Client: Which surface of the target, a CopG family transcriptional regulator, does this nanobody cover?

Target: MASAQQFNSPGCSCCEQYASYLRENITGDLSETVPDDIQAVKQEYGIPEDLQSCHTLVLTDYVVEGHVPVEVIARLLDENPPIDGVALPGMPSGTPGMGGEKDGSLSIYAIDGDKAGAEYTEV

Starting nanobody: QVQLVESGGGLVQPGGSLRLSCAASGFSFDNWYMNWVRQPPGKGLEWVSDINPFGNKETYADSVEGRFTIIRDNDKKMVYLQMTSLKTEDTAVYYCARGGYGDSGDYYDYYFDYEGQGTQVTVSS

The predicted pose of the binder on its target:
Amino acid sequence: MASAQQFNSPGCSCCEQYASYLRENITGDLSETVPDDIQAVKQEYGIPEDLQSCHTLVLTDYVVEGHVPVEVIARLLDENPPIDGVALPGMPSGTPGMGGEKDGSLSIYAIDGDKAGAEYTEV
Amino acid sequence: QVQLVESGGGLVQPGGSLRLSCAASGFSFDNWYMNWVRQPPGKGLEWVSDINPFGNKETYADSVEGRFTIIRDNDKKMVYLQMTSLKTEDTAVYYCARGGYGDSGDYYDYYFDYEGQGTQVTVSS
């Protein structure tokens, strides 16, 4: 992973904990920014409103929305599918950067222009 | 479209009770922390309470702990605030908000990216 930039919502503790998780689990530099208008960032990268989370991670070839585990990111980069990115909506318990335990499986969705919302995988 | 619609406010005497409701739509409600915040007359926003996605962990501002209860119903996509022992200082517009997970219960540590239109609670003799 050559470079990564994470855009955080202002005052977002779970965003910062997700960044710490990434730094412990990826090789390469992670830049964190609190932009003036995080909704403008999400619009720029085509993140559908119903798939949004508190932070947006931008990689060279993909956008990663929300508390997505690194094994999903690694699979995405290895498979290199013709999509724009992936999203785990919201702030689910038991995901990276969040406390507690998962309650069942969680769907991670593809971000793919006008095909957004198709399930990419479960975790 | 993300929507949060509050209801249940009104005029009540000190010591009275009210139950506020918030209907959520347009997002993955079950994946979000949900909050009540309030704006007293002539003051800024004040965090009141939050509840985790599963509905089994709640936190409260010191000023309302023991008097208010936050509840969620993920099947109906609803958040509630049960208020009892109301005081004149509880007079405010009450908003339902998503987001805001932090290390403490202070409003300064929270981020809320969507709020409803609010519902007025007036506690007055």

Consultant: Mostly loops, especially the target's P89, G90, M91 and P92, along with the helix carrying E49. The binder's N31, W32 and Y33 lie against that loop, its V2 and Y114 meet target E49, and its Y111 rests on target S9 and P10. Numbering is sequential along each chain, without an antibody scheme. All structures and binding outcomes here are computed, not measured.

Client: Does N31Y improve the binder's affinity?

Consultant: No, predicted affinity drops sharply. N31 hydrogen bonds to the backbone of target P89, nestles against P89 and P92, and shares a backbone hydrogen bond with M91. With tyrosine, no reliable binding position emerges; the ring may be too bulky here. The starting design remains our template, the best so far, on which each variant is built.

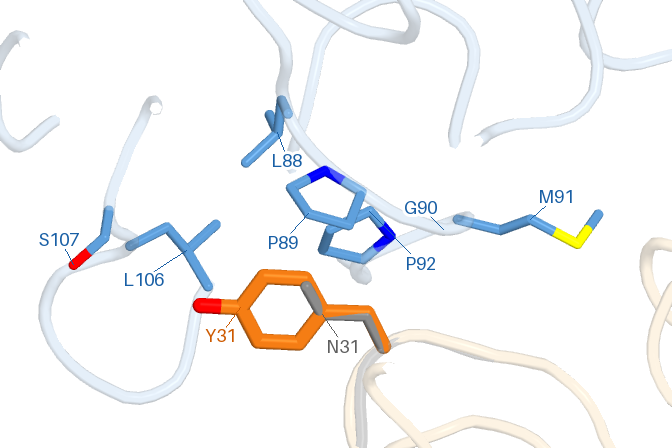
N31Y is overlaid on the earlier pose near target P89, M91 and P92, with the old side chain gray, the new one orange and target residues blue. Only one of the repeated predictions is pictured each time, with dashes for its possible hydrogen bonds; the text follows the consensus of the predictions, so the two can differ.

Client: What is the expected affinity change for Y111R?

Consultant: A decrease. Y111 lies against target S9 and P10, whereas the arginine variant cannot be placed with confidence. A flat ring probably suits this uncharged loop better than a flexible, charged chain.

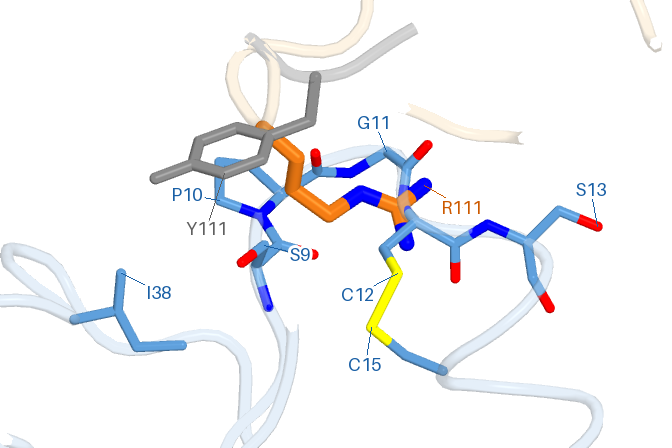
Y111R is overlaid on the earlier pose beside target S9, P10 and C12.

Client: Is the D113P variant an improvement over the template?

Consultant: No, it's a predicted step backward. D113 only grazes target Q39, and the variant's pose is uncertain. So faint a contact explains little, though proline might distort the binder's loop by restricting its backbone.

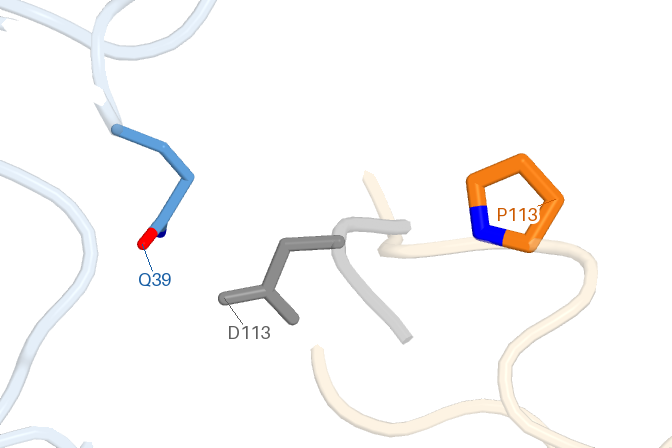
D113P is overlaid on the earlier pose near target Q39.

Client: Does G102L strengthen binding?

Consultant: No, modelled affinity drops. G102 just brushes target S13, and leucine leaves the binder without a dependable pose. The loop may need glycine's small size or flexibility.

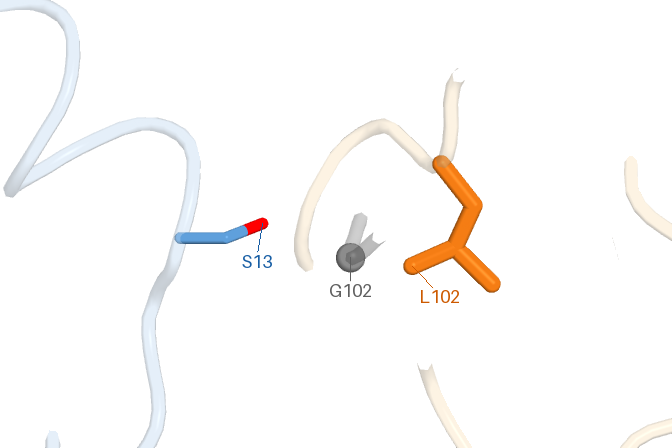
G102L is shown beside target S13.

Client: What change should I expect from S28H?

Consultant: An increase in predicted affinity. S28 hardly reaches target D50 and P89, while histidine settles against P89 and Y109. Its ring plausibly offers those two rings a broader packing surface. The binder's Y111 also gains contact with target C54. S28H joins the template.

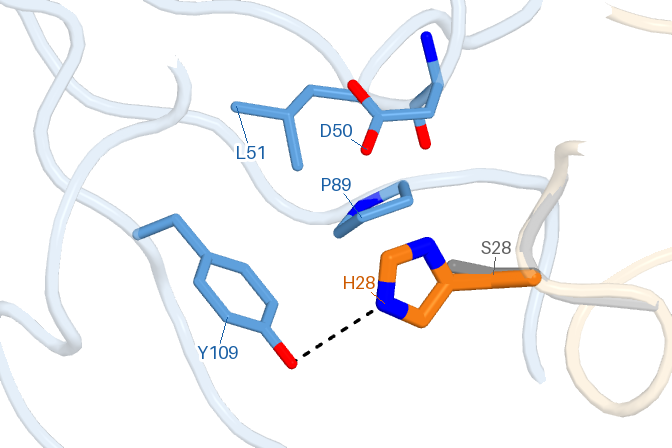
S28H is shown with target D50, P89 and Y109.

Client: Does the variant combining F27Y and Y111N improve on that template?

Consultant: No, computed binding is weaker. In the template, F27 skims target D50 and Y111 rests against target S9, C12 and C54; the variant has no trustworthy pose. Losing the ring at 111 would fit the Y111R result, but these two mutations cannot be judged separately.

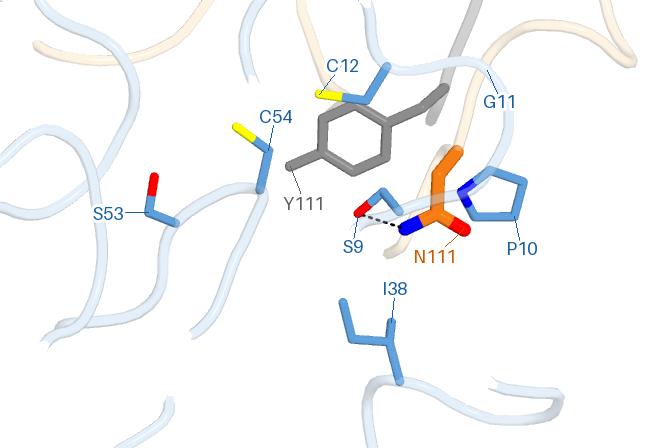
Y111N is shown with target S9, C12 and C54.

Client: Can you tell me whether G99Y improves affinity?

Consultant: Predicted affinity falls steeply. G99 lies just within reach of target M91, and with tyrosine the binder finds no convincing placement. I infer that a large ring has no room there.

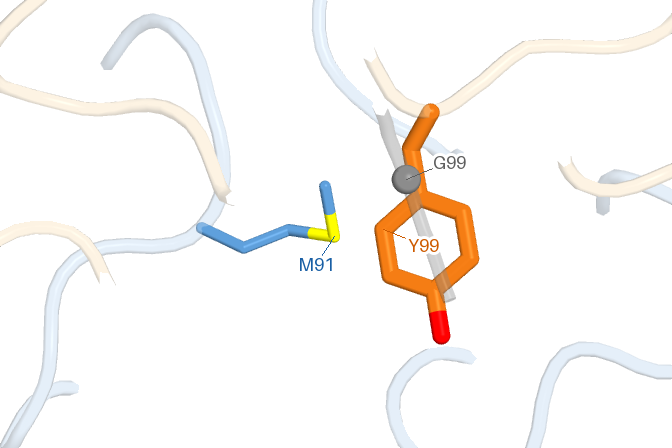
G99Y is shown next to target M91.

Client: How is affinity expected to change with Y114A?

Consultant: A large decrease is predicted. Y114 hydrogen bonds to target E49, and the alanine variant has no reliable pose. Tyrosine's hydroxyl is a good donor for a carboxylate, but alanine removes the ring too, so either loss could matter.

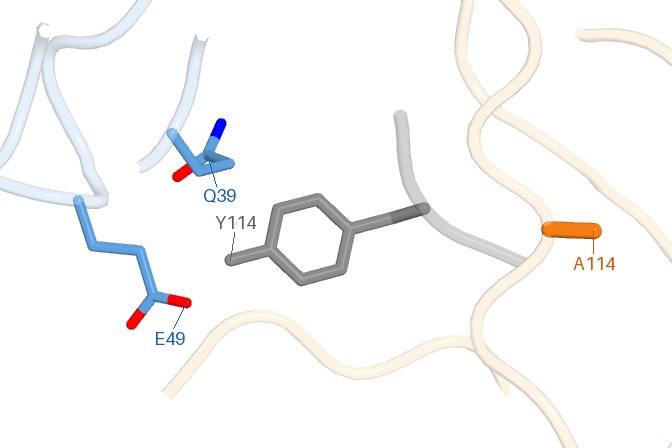
Y114A is overlaid on the earlier pose near target Q39 and E49.

Client: Is Y33P better than the template?

Consultant: Yes, a predicted improvement. Y33 lies against target M91 and M98. Proline keeps only M91, while the binder's D109 gains contact with target S13. Its compact, nonpolar ring may fit the methionine well, or it may steady the binder's backbone. The template now carries S28H and Y33P.

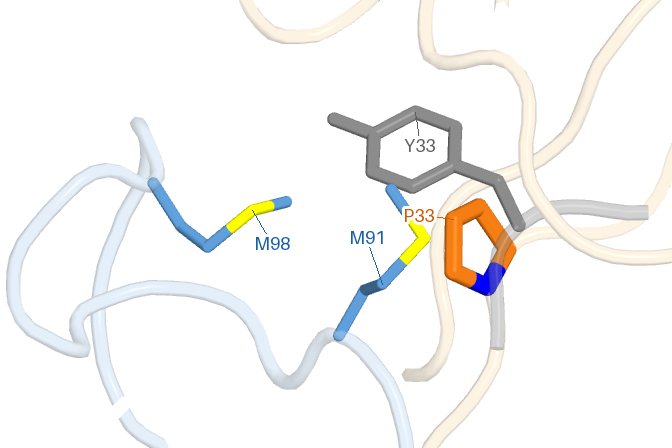
Y33P is shown with target M91 and M98.

Client: Does N52D raise affinity?

Consultant: No, predicted affinity is about steady. N52 scarcely meets target S93, whereas aspartate hydrogen bonds to it. The cost of drawing a charged group out of water may offset the new bond, and the binder's D109 loses its contact with target S13. The template is unchanged.

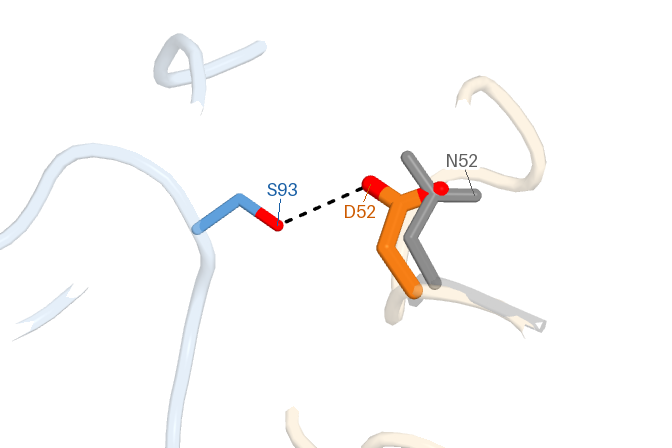
N52D is shown beside target S93.

Client: What is the expected change for H28P together with F54N?

Consultant: A large decrease. H28 sits against target P89 and Y109; proline keeps P89 but trades Y109 for D50. F54 covers target S93, K102 and D103, while asparagine instead hydrogen bonds to the backbone of target E101. The binder's V2 and D109 also lose their contacts with target E49 and S13, respectively. This variant alone cannot apportion the blame.

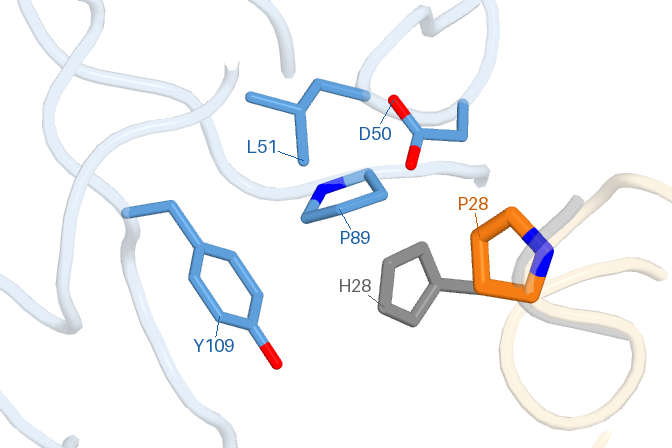
H28P is shown with target D50, P89 and Y109.

Client: Is N52D together with F54N an improvement over the template?

Consultant: Yes, modelled binding improves. D52 only grazes target S93, as N52 does. The packing of F54 on target S93, K102 and D103 gives way to marginal contact with S93, E101 and D103, and binder D109 leaves target S13. These contacts don't explain the gain. Since N52D alone is neutral, F54N appears to help, at least alongside D52; perhaps a small polar side chain suits this charged loop. Both mutations enter the template.

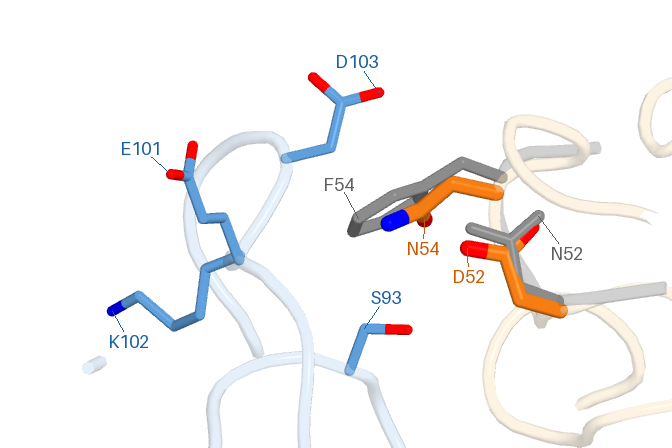
F54N and N52D are shown with target S93, E101, K102 and D103.

Client: Does Y101M improve affinity?

Consultant: No, computed affinity stays about level. Y101 leans on target M98, while methionine makes no lasting contact, which suggests that this packing contributes little. The template keeps Y101.

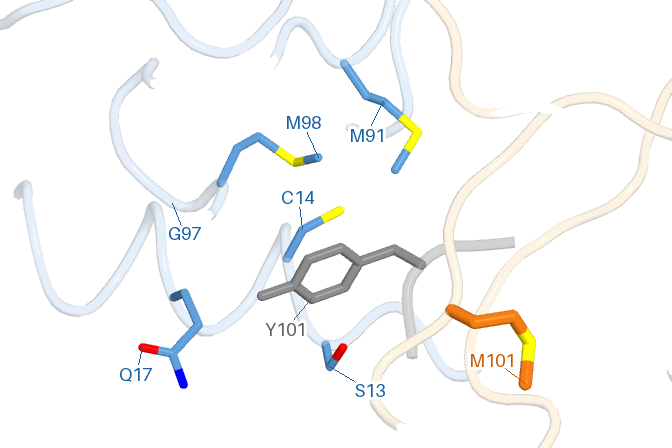
Y101M is shown near target C14, M91 and M98.

Client: What affinity change is predicted for P33L?

Consultant: A decrease. Both side chains rest on target M91, but with leucine the binder's Y111 loses contact with target C54. Nonpolar character alone seems insufficient at 33; proline's shape or rigidity may matter.

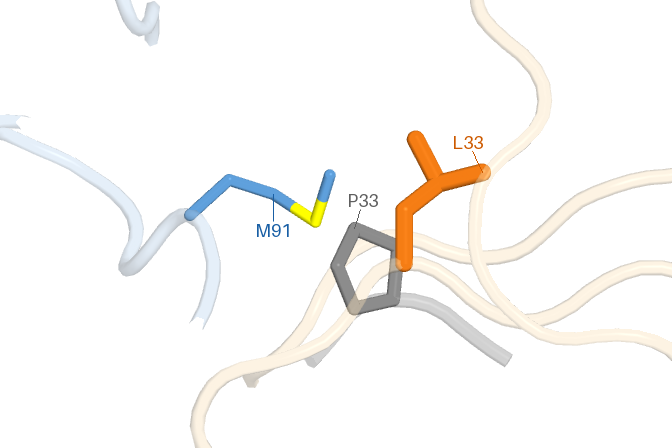
P33L is shown beside target M91.

Client: Is H28P on its own an improvement over the template?

Consultant: No, it's a long step backward in predicted binding. Proline retains histidine's contact with target P89 but loses Y109, and a new hydrogen bond from binder D52 to target S93 doesn't make up for the change. Serine also misses target Y109, so reaching that ring may be histidine's advantage, though proline could also bend the binder's loop.

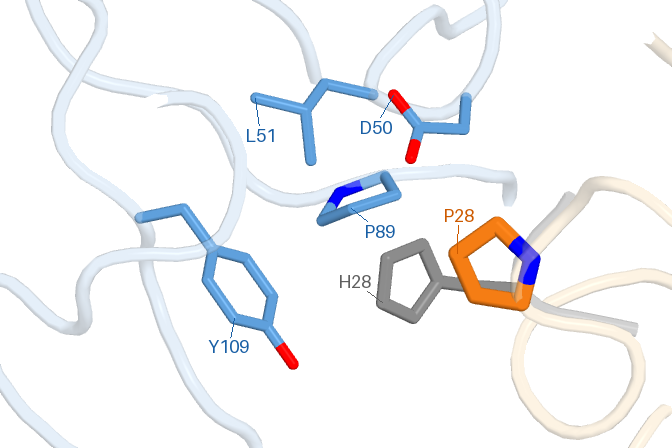
H28P is shown near target L51, P89 and Y109.

Client: Does P33S make binding tighter?

Consultant: No, predicted affinity drops. Proline's packing on target M91 disappears, and serine holds no steady contact, although binder Y111 now reaches that methionine. With tyrosine, leucine and serine all trailing proline, its constrained ring looks like the useful feature.

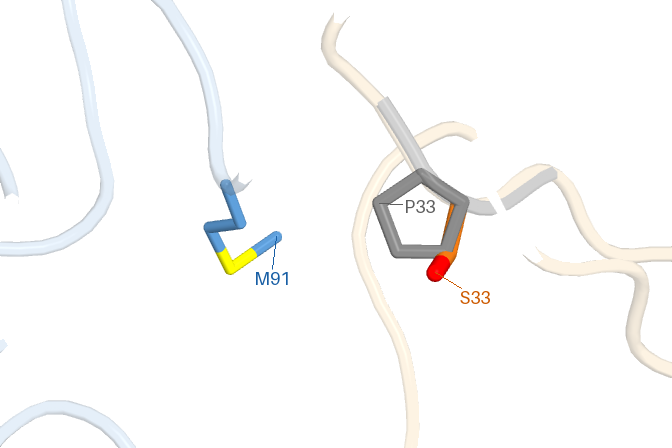
P33S is shown next to target M91.

Client: What is the expected affinity change for G26K with N31M?

Consultant: A large decrease. G26 skims target D50, and lysine finds no stable partner despite that nearby negative charge. M31 keeps the packing on target P89 and P92 and the backbone bond with M91, and adds L106, but loses asparagine's hydrogen bond to the P89 backbone. Elsewhere, binder H28 gains target D50 and binder D109 gains target S13, while binder V2 loses target E49. The missing hydrogen bond is a plausible cause, consistent with N31Y, but neither mutation is tested alone.

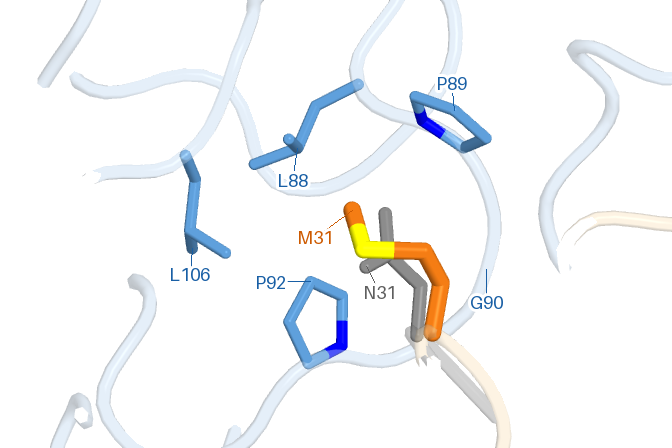
N31M is shown with target P89, P92 and L106.

Client: Which design ranks best overall?

Consultant: The one carrying S28H, Y33P, N52D and F54N. Its predicted binding is far better than the starting design's, with moderate confidence in the modelled interface.

Its sequence is: QVQLVESGGGLVQPGGSLRLSCAASGFHFDNWPMNWVRQPPGKGLEWVSDIDPNGNKETYADSVEGRFTIIRDNDKKMVYLQMTSLKTEDTAVYYCARGGYGDSGDYYDYYFDYEGQGTQVTVSS

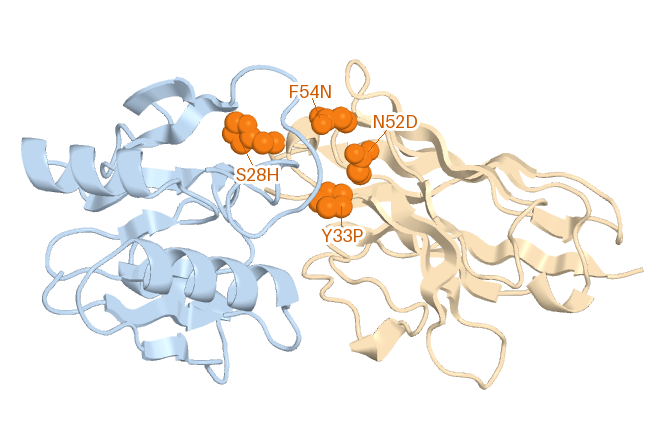
The whole final complex shows the target in pale blue and the binder in pale orange, with side chains that differ from the start as orange spheres.

Client: What does this target want from a binder?

Consultant: The predictions favor a close fit around the target loop from P89 to P92. On the binder, that means histidine at 28 to span target P89 and Y109, asparagine at 31 to hydrogen bond to the loop's backbone, and proline at 33 against target M91. Binder W32 also lies on this loop, though no variant tests it.

Beyond that loop, they favor tyrosines at binder positions 111 and 114, the first against target S9 and C54. Y114 bonds to target E49 earlier in the series, but that bond is not among the final contacts, so its role may be partly structural. A small polar asparagine at binder position 54 is favored alongside D52, while 101 tolerates methionine.

They argue against bulky replacements for the binder's G99, G102 or N31, proline at 28 or 113, and giving up the tyrosine at 111 or 114. An extra contact or hydrogen bond is not enough by itself to raise predicted affinity.